# Variants of a minibinder against cyclin cdc13

The target is the N-terminal cyclin domain of the G2/mitotic-specific cyclin cdc13 from Schizosaccharomyces pombe.

Target sequence: DIFEYLNELEIETMPSPTYMDRQKELAWKMRGILTDWLIEVHSRFRLLPETLFLAVNIIDRFLSLRVCSLNKLQLVGIAALFIASKYEEVMCPSVQNFVYMADGGYDEEEILQAERYILRVLEFNLA

Starting binder, the first parent sequence: MSPMVKRQIAFLTSRVNTLSANLKRAQKKYKNGDKKVAGRIDMLKFNLKASSALLKYKLEQNP

Every structure and binding effect described here is a computer prediction, not a measurement.

## Mutant 1: Q8F and A53W

Binder Q8, on helix 1, hydrogen-bonds to target E25 and lies against target L70, while binder A53, on helix 2, touches target I33. Making both aromatic is computed to be strongly unfavorable. The binder can no longer be placed reliably. Loss of the hydrogen bond or crowding by either ring could be responsible, but the two changes cannot be separated.

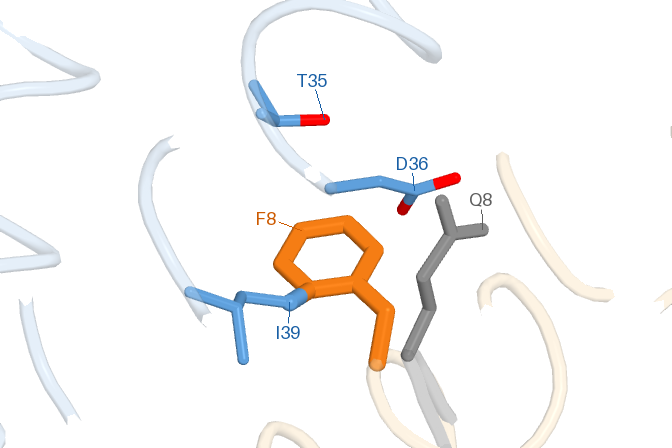
Q8F near target T35, D36 and I39, with the parent binder overlaid on the mutant pose; the old side chain is gray, the new one orange and target residues blue. Only one of the repeated predictions is pictured each time, with dashes for its possible hydrogen bonds; the text follows the consensus of the predictions, so the two can differ.

## Mutant 2: F46D

Binder F46, on helix 2, rests against target W37 and E40. Aspartate here is computed to be highly unfavorable, and no dependable binding mode emerges. The change probably removes nonpolar cover from the target tryptophan while bringing a negative charge close to the glutamate.

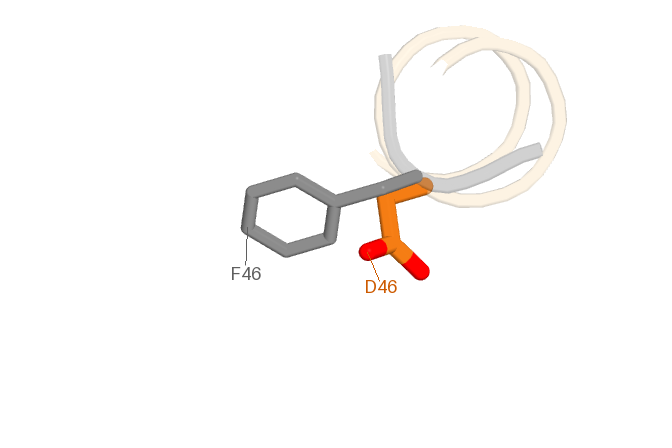
F46D, with the parent binder overlaid on the mutant pose and no target residue near enough to draw.

## Mutant 3: L12V

Binder L12 makes a hydrophobic contact from helix 1 to target L70. Shortening it to valine is computed to be slightly unfavorable, so the starting binder remains the parent sequence. V12 only grazes target L70, probably for lack of reach. Binder L54 picks up a contact with that same leucine, which may soften the loss.

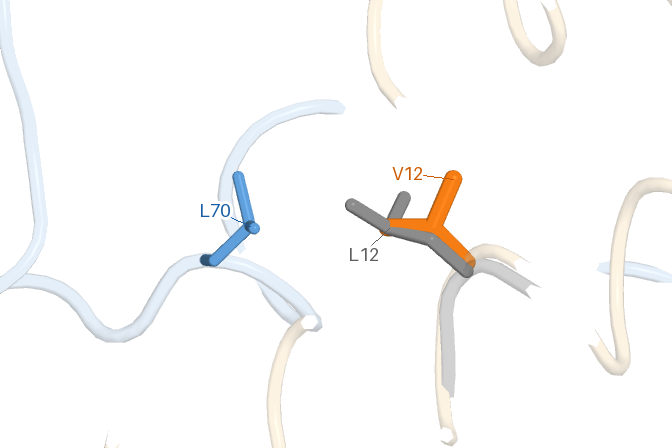
L12V beside target L70.

## Mutant 4: L19F

Binder L19, further along helix 1, lies against the target loop residue D103. Phenylalanine is computed to be strongly favorable, and this mutant becomes the parent sequence.

The ring only brushes target A102 and D103, so its own contacts do not explain the gain. Elsewhere, binder R15 trades hydrogen bonds to that loop's backbone for one to target Q74, the backbone of binder G39 bonds to target Y100, and binder F46 reaches target R44. The larger residue may alter how the two helices sit.

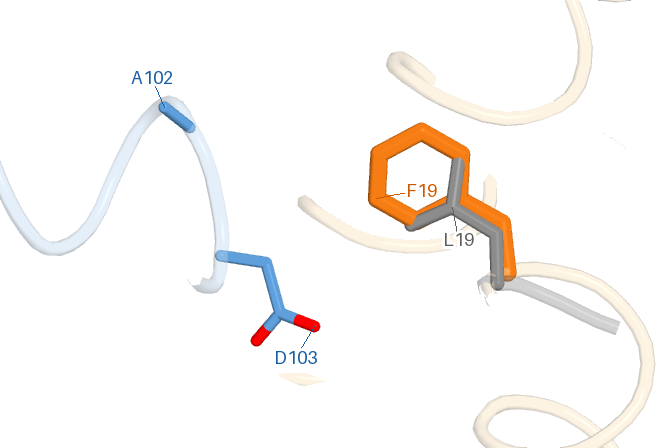
L19F beside target A102 and D103.

## Mutant 5: L12V with F19 in place

In the new parent sequence, binder L12 still leans on target L70. This time valine is computed to be unfavorable by a wide margin. It again makes only faint contact, and the backbones of binder G39 and R40 lose their hydrogen bonds to target Y100. The arrangement adopted with F19 may depend more heavily on leucine's full length.

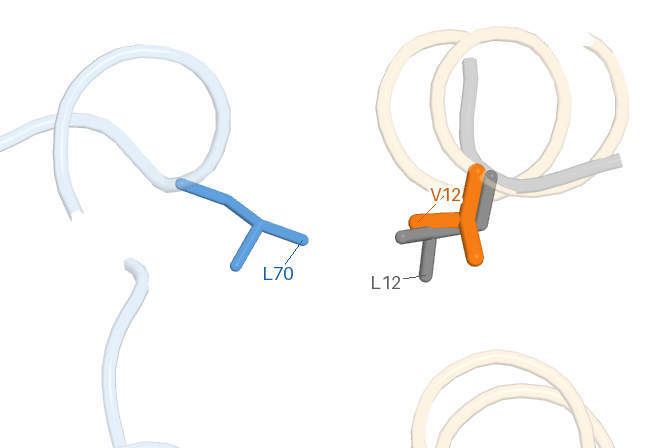
L12V in the F19 binder, next to target L70.

## Mutant 6: F19I

Binder F19 sits at the fringe of target A102 and D103. Its replacement by isoleucine is computed to be very unfavorable. I19 skims only target D103, binder R15 returns to the target loop backbone, and both backbone hydrogen bonds to target Y100 disappear. In this parent sequence, the ring seems to support the fit indirectly.

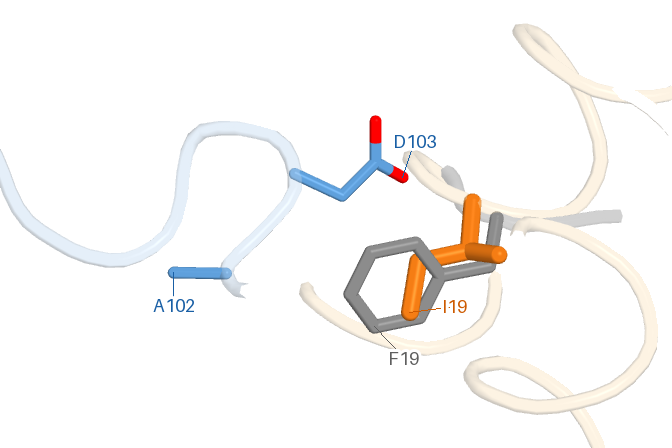
F19I with target A102 and D103.

## Mutant 7: F11N

Binder F11, on helix 1, covers target N71. The change to asparagine is computed to be strongly unfavorable, leaving the binder's placement uncertain. A short polar side chain may offer too little surface here, and asparagine is also a poor helix former.

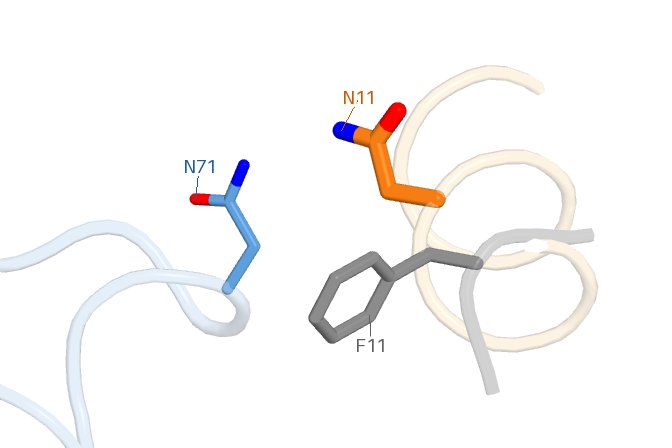
F11N near target N71.

## Mutant 8: D42I

Binder D42, on helix 2, touches target R44 and forms a salt bridge with it. Isoleucine is computed to be favorable and joins F19 in the parent sequence.

I42 keeps contact with target R44 without the charge pairing, and binder N22 gains a hydrogen bond to target D103. An exposed salt bridge often contributes little because water competes for both partners, so a nonpolar group along the arginine's carbon chain may be worth more.

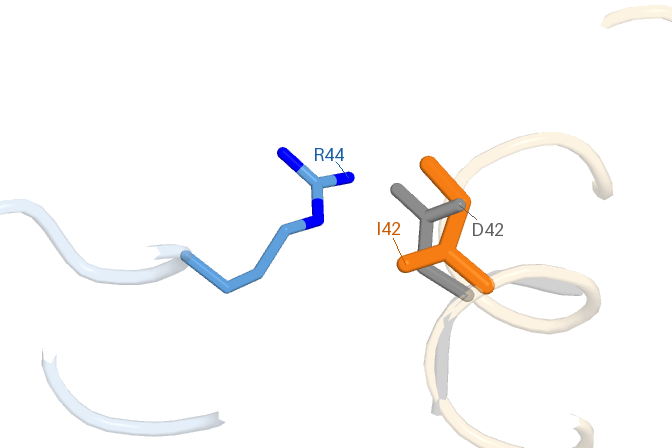
D42I against target R44.

## Mutant 9: A53R

Binder A53 offers just a methyl group to target I33. Arginine is computed to be about neutral, and the parent sequence is unchanged. R53 retains that contact and forms a salt bridge with target D36, but it also approaches the positive charge of target K29. Attraction and repulsion may roughly cancel.

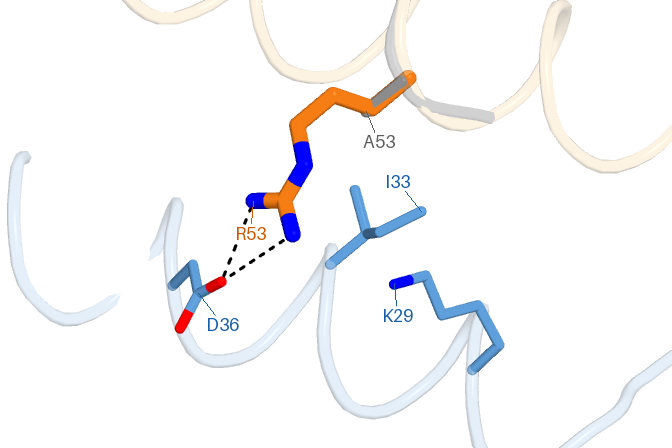
A53R among target K29, I33 and D36.

## Mutant 10: A50L

Binder A50, on helix 2, faces target W37. Enlarging it to leucine is computed to make little difference, so the parent sequence keeps alanine. L50 spans target I33, W37 and Q74, while binder N47 shifts its close contact from target W37 to A102. The added surface may be offset by this displacement of a neighbor.

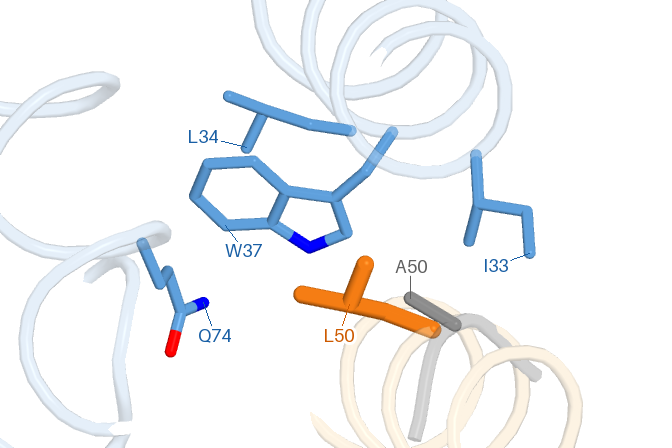
A50L with target I33, L34, W37 and Q74.

## Mutant 11: I42D and Y57F

Binder I42 lies along target R44, and binder Y57, near the end of helix 2, rests on target A27, K29 and M30. Together, the changes are computed to be highly unfavorable.

D42 regains its salt bridge and F57 touches the same residues as tyrosine, but hydrogen bonds from binder N22 to target D103 and from binder G39 to target Y100 are lost. Undoing D42I probably accounts for some of the cost; the role of the tyrosine hydroxyl is not isolated.

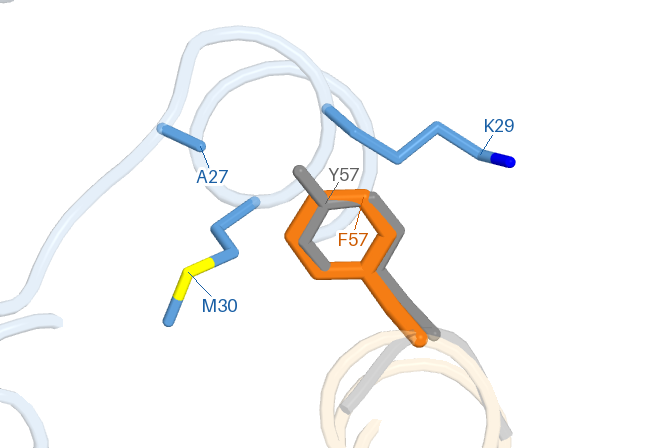
Y57F against target A27, K29 and M30.

## Mutant 12: F11Y

The ring of binder F11 contacts target N71. Adding a hydroxyl is computed to be mildly unfavorable. Y11 touches both target L70 and N71, while binder R40 loses a contact with target Y100. The local contacts do not explain the decline, though partly burying a hydroxyl could carry a small cost.

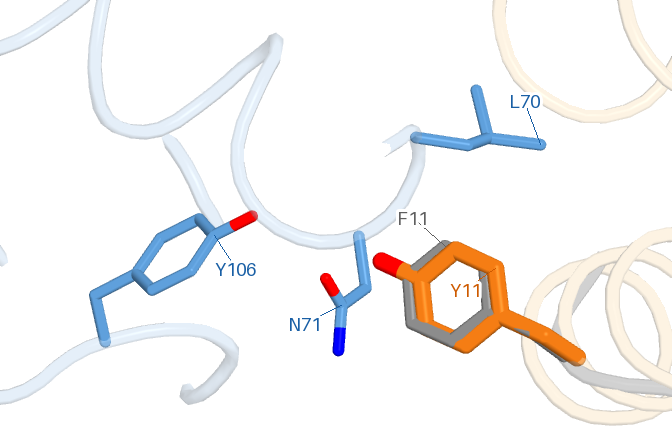
F11Y near target L70, N71 and Y106.

## Mutant 13: M4Y

Binder M4, at the start of helix 1, touches target E25. Tyrosine is computed to be essentially neutral and is not kept. Y4 adds a hydrogen bond to target E25 as binder Q8 loses its own, which suggests an exchange of partners with little net benefit.

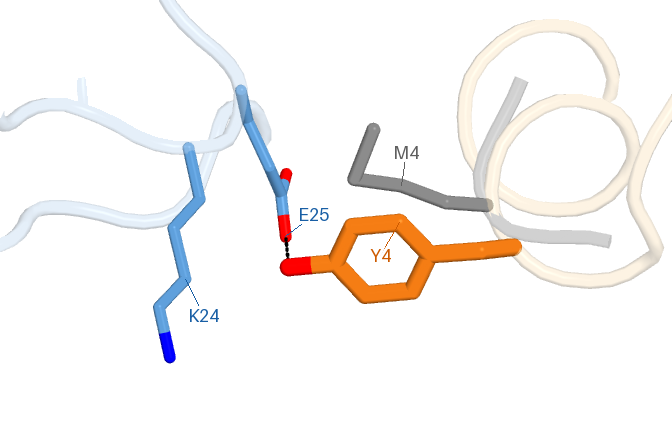
M4Y beside target K24 and E25.

## Mutant 14: G39E and L54D

Binder G39 hydrogen-bonds through its backbone to target Y100, and binder L54 nestles against target M30 and I33. The acidic pair is computed to be strongly unfavorable, with no trustworthy pose. Aspartate would suit that hydrophobic patch poorly, and glutamate might crowd the close approach that glycine allows. Either or both could be responsible.

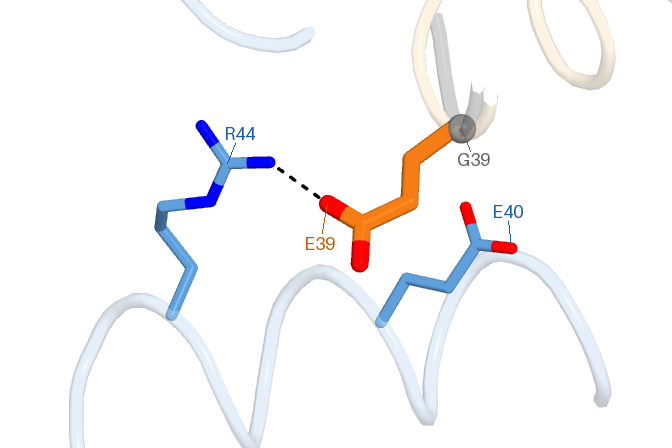
G39E near target E40 and R44, with the parent binder overlaid on the mutant pose.

## Mutant 15: Y57Q

Binder Y57 spreads across target A27, K29 and M30. With glutamine in its place, the effect is computed to be very unfavorable, and the complex becomes poorly defined. A flexible amide probably cannot replace the broad surface that a ring presents to these side chains.

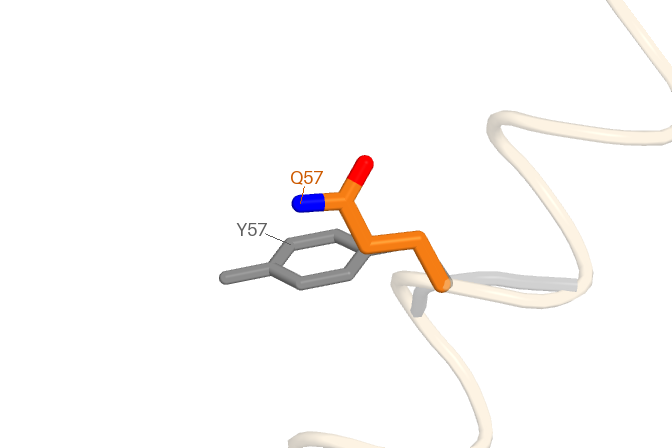
Y57Q, with the parent binder overlaid on the mutant pose and no target residue within drawing range.

## Mutant 16: A50L and A53R

Binder A50 and A53, about a helical turn apart, touch target W37 and I33 respectively. Although each change is neutral alone, the combination is computed to be slightly favorable, and both enter the parent sequence.

L50 again reaches target I33, W37 and Q74, while R53 contacts target I33 and pairs with D36 near K29. Binder R15 gains a hydrogen bond to target Y106, and binder K58 gains one to the backbone of target E25. Two marginal benefits may add up as the longer side chains flank target I33.

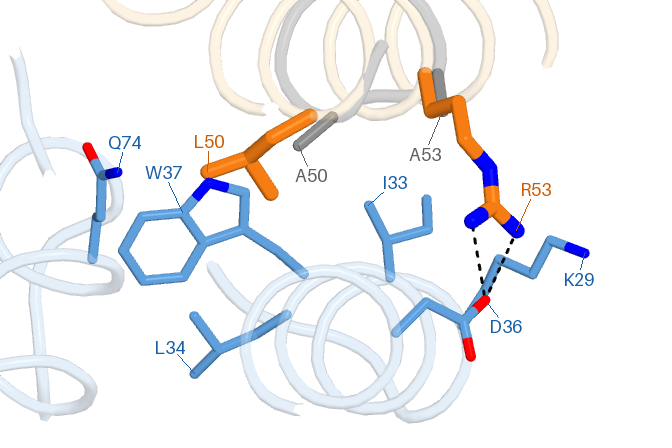
A50L and A53R with target K29, I33, L34, D36, W37 and Q74.

## Mutant 17: F19I and F46M

Binder F19 lightly contacts target A102 and D103, and binder F46 lies against target E40 and R44. The double change is computed to be roughly neutral and is not carried forward.

I19 has no persistent target contact, while M46 meets target E40 and V41, and binder M43 reaches target R44. Since F19I is costly in mutant 6, either methionine compensates or the changes adopted since then make the ring at position 19 less important.

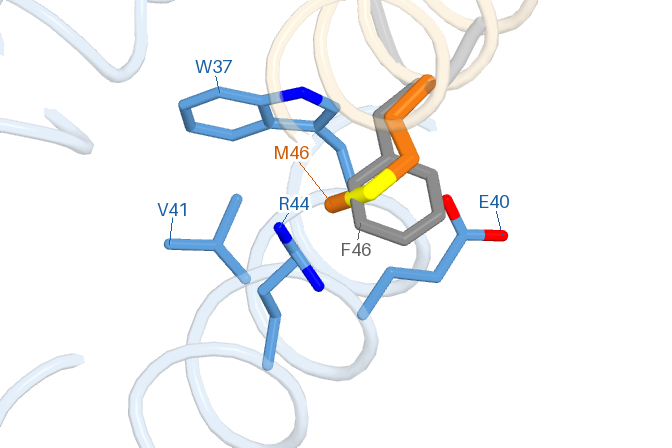
F46M among target W37, E40, V41 and R44.

## Mutant 18: M4D and F11Q

Binder M4 touches target E25, and binder F11 covers target N71. Making both polar is computed to have no appreciable effect, so the parent sequence stands.

D4 makes no lasting contact and Q11 only grazes target N71, but binder R7 forms a salt bridge with target E25 and binder R15 bonds to the backbone of target N71. These may compensate. The contrast with F11N could reflect glutamine's greater length and helix preference, or the different surrounding sequence.

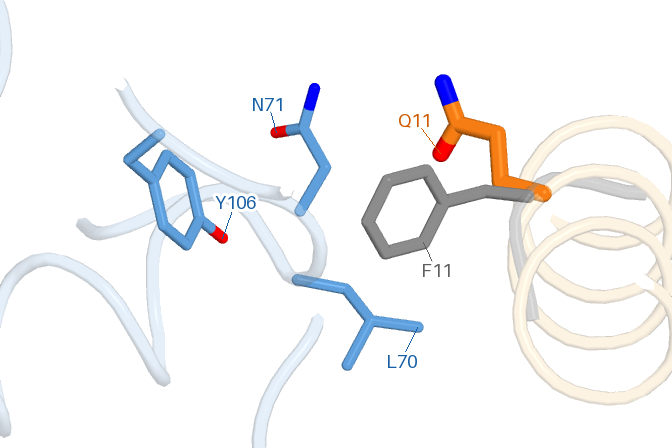
F11Q near target L70, N71 and Y106.

## Mutant 19: F19H and K49R

Binder F19 borders target A102 and D103, while binder K49, on helix 2, forms a salt bridge with target E40. This pair is computed to be neither favorable nor unfavorable and is not adopted. H19 keeps the same light contacts and R49 keeps the salt bridge, so preserving a flat ring and a positive charge appears sufficient.

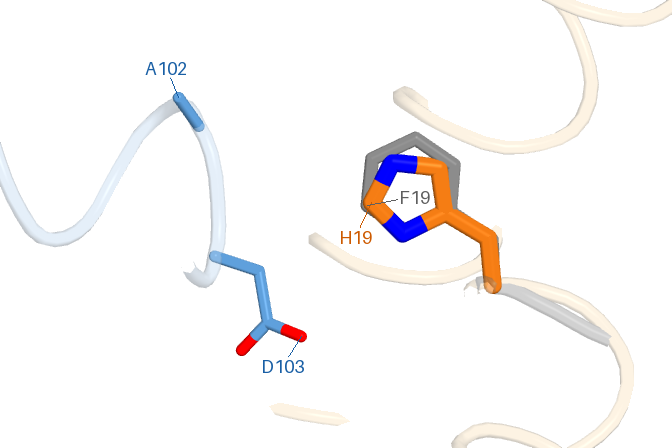
F19H beside target A102 and D103.

## The resulting design

The best-ranked design is mutant 16, which carries L19F, D42I, A50L and A53R. Its binding is computed to be far more favorable than that of the starting binder, and its interface is predicted with confidence.

Final sequence: MSPMVKRQIAFLTSRVNTFSANLKRAQKKYKNGDKKVAGRIIMLKFNLKLSSRLLKYKLEQNP

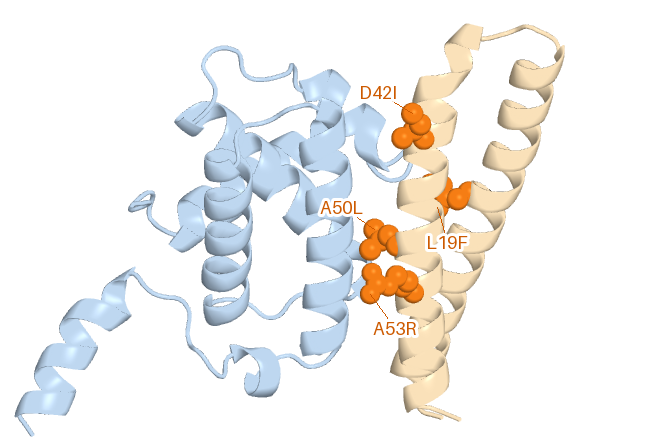
The whole final complex, with the target pale blue, the binder pale orange and side chains that differ from the start as orange spheres.

## What the predictions favor against cdc13

Along binder helix 2, the predictions favor a largely nonpolar face: isoleucine over aspartate at 42 beside target R44, a large hydrophobic residue at 46, and tyrosine at 57 over target A27, K29 and M30. Binder L54 covers target M30 and I33, though its role is tested only in a pair. Binder L50 and R53 together add a little. Polar contacts accompany this face in the model, from binder N47 to target W37, Q74 and M101, from binder R40 to target D103, and from binder K49 to target E40, but none is tested alone.

On binder helix 1, the preferred residues are leucine at 12, long enough to reach target L70, and phenylalanine at 19 and 11. The need for those two rings depends on context, since each can be replaced in a double mutant of the final design. Binder position 4 is permissive.

The predictions argue against aspartate at binder position 46, valine at 12, asparagine at 11 and glutamine at 57, as well as paired acids at 39 and 54 or paired bulky rings at 8 and 53. An extra hydrogen bond or salt bridge does not by itself improve predicted binding, particularly when it displaces another or brings like charges together.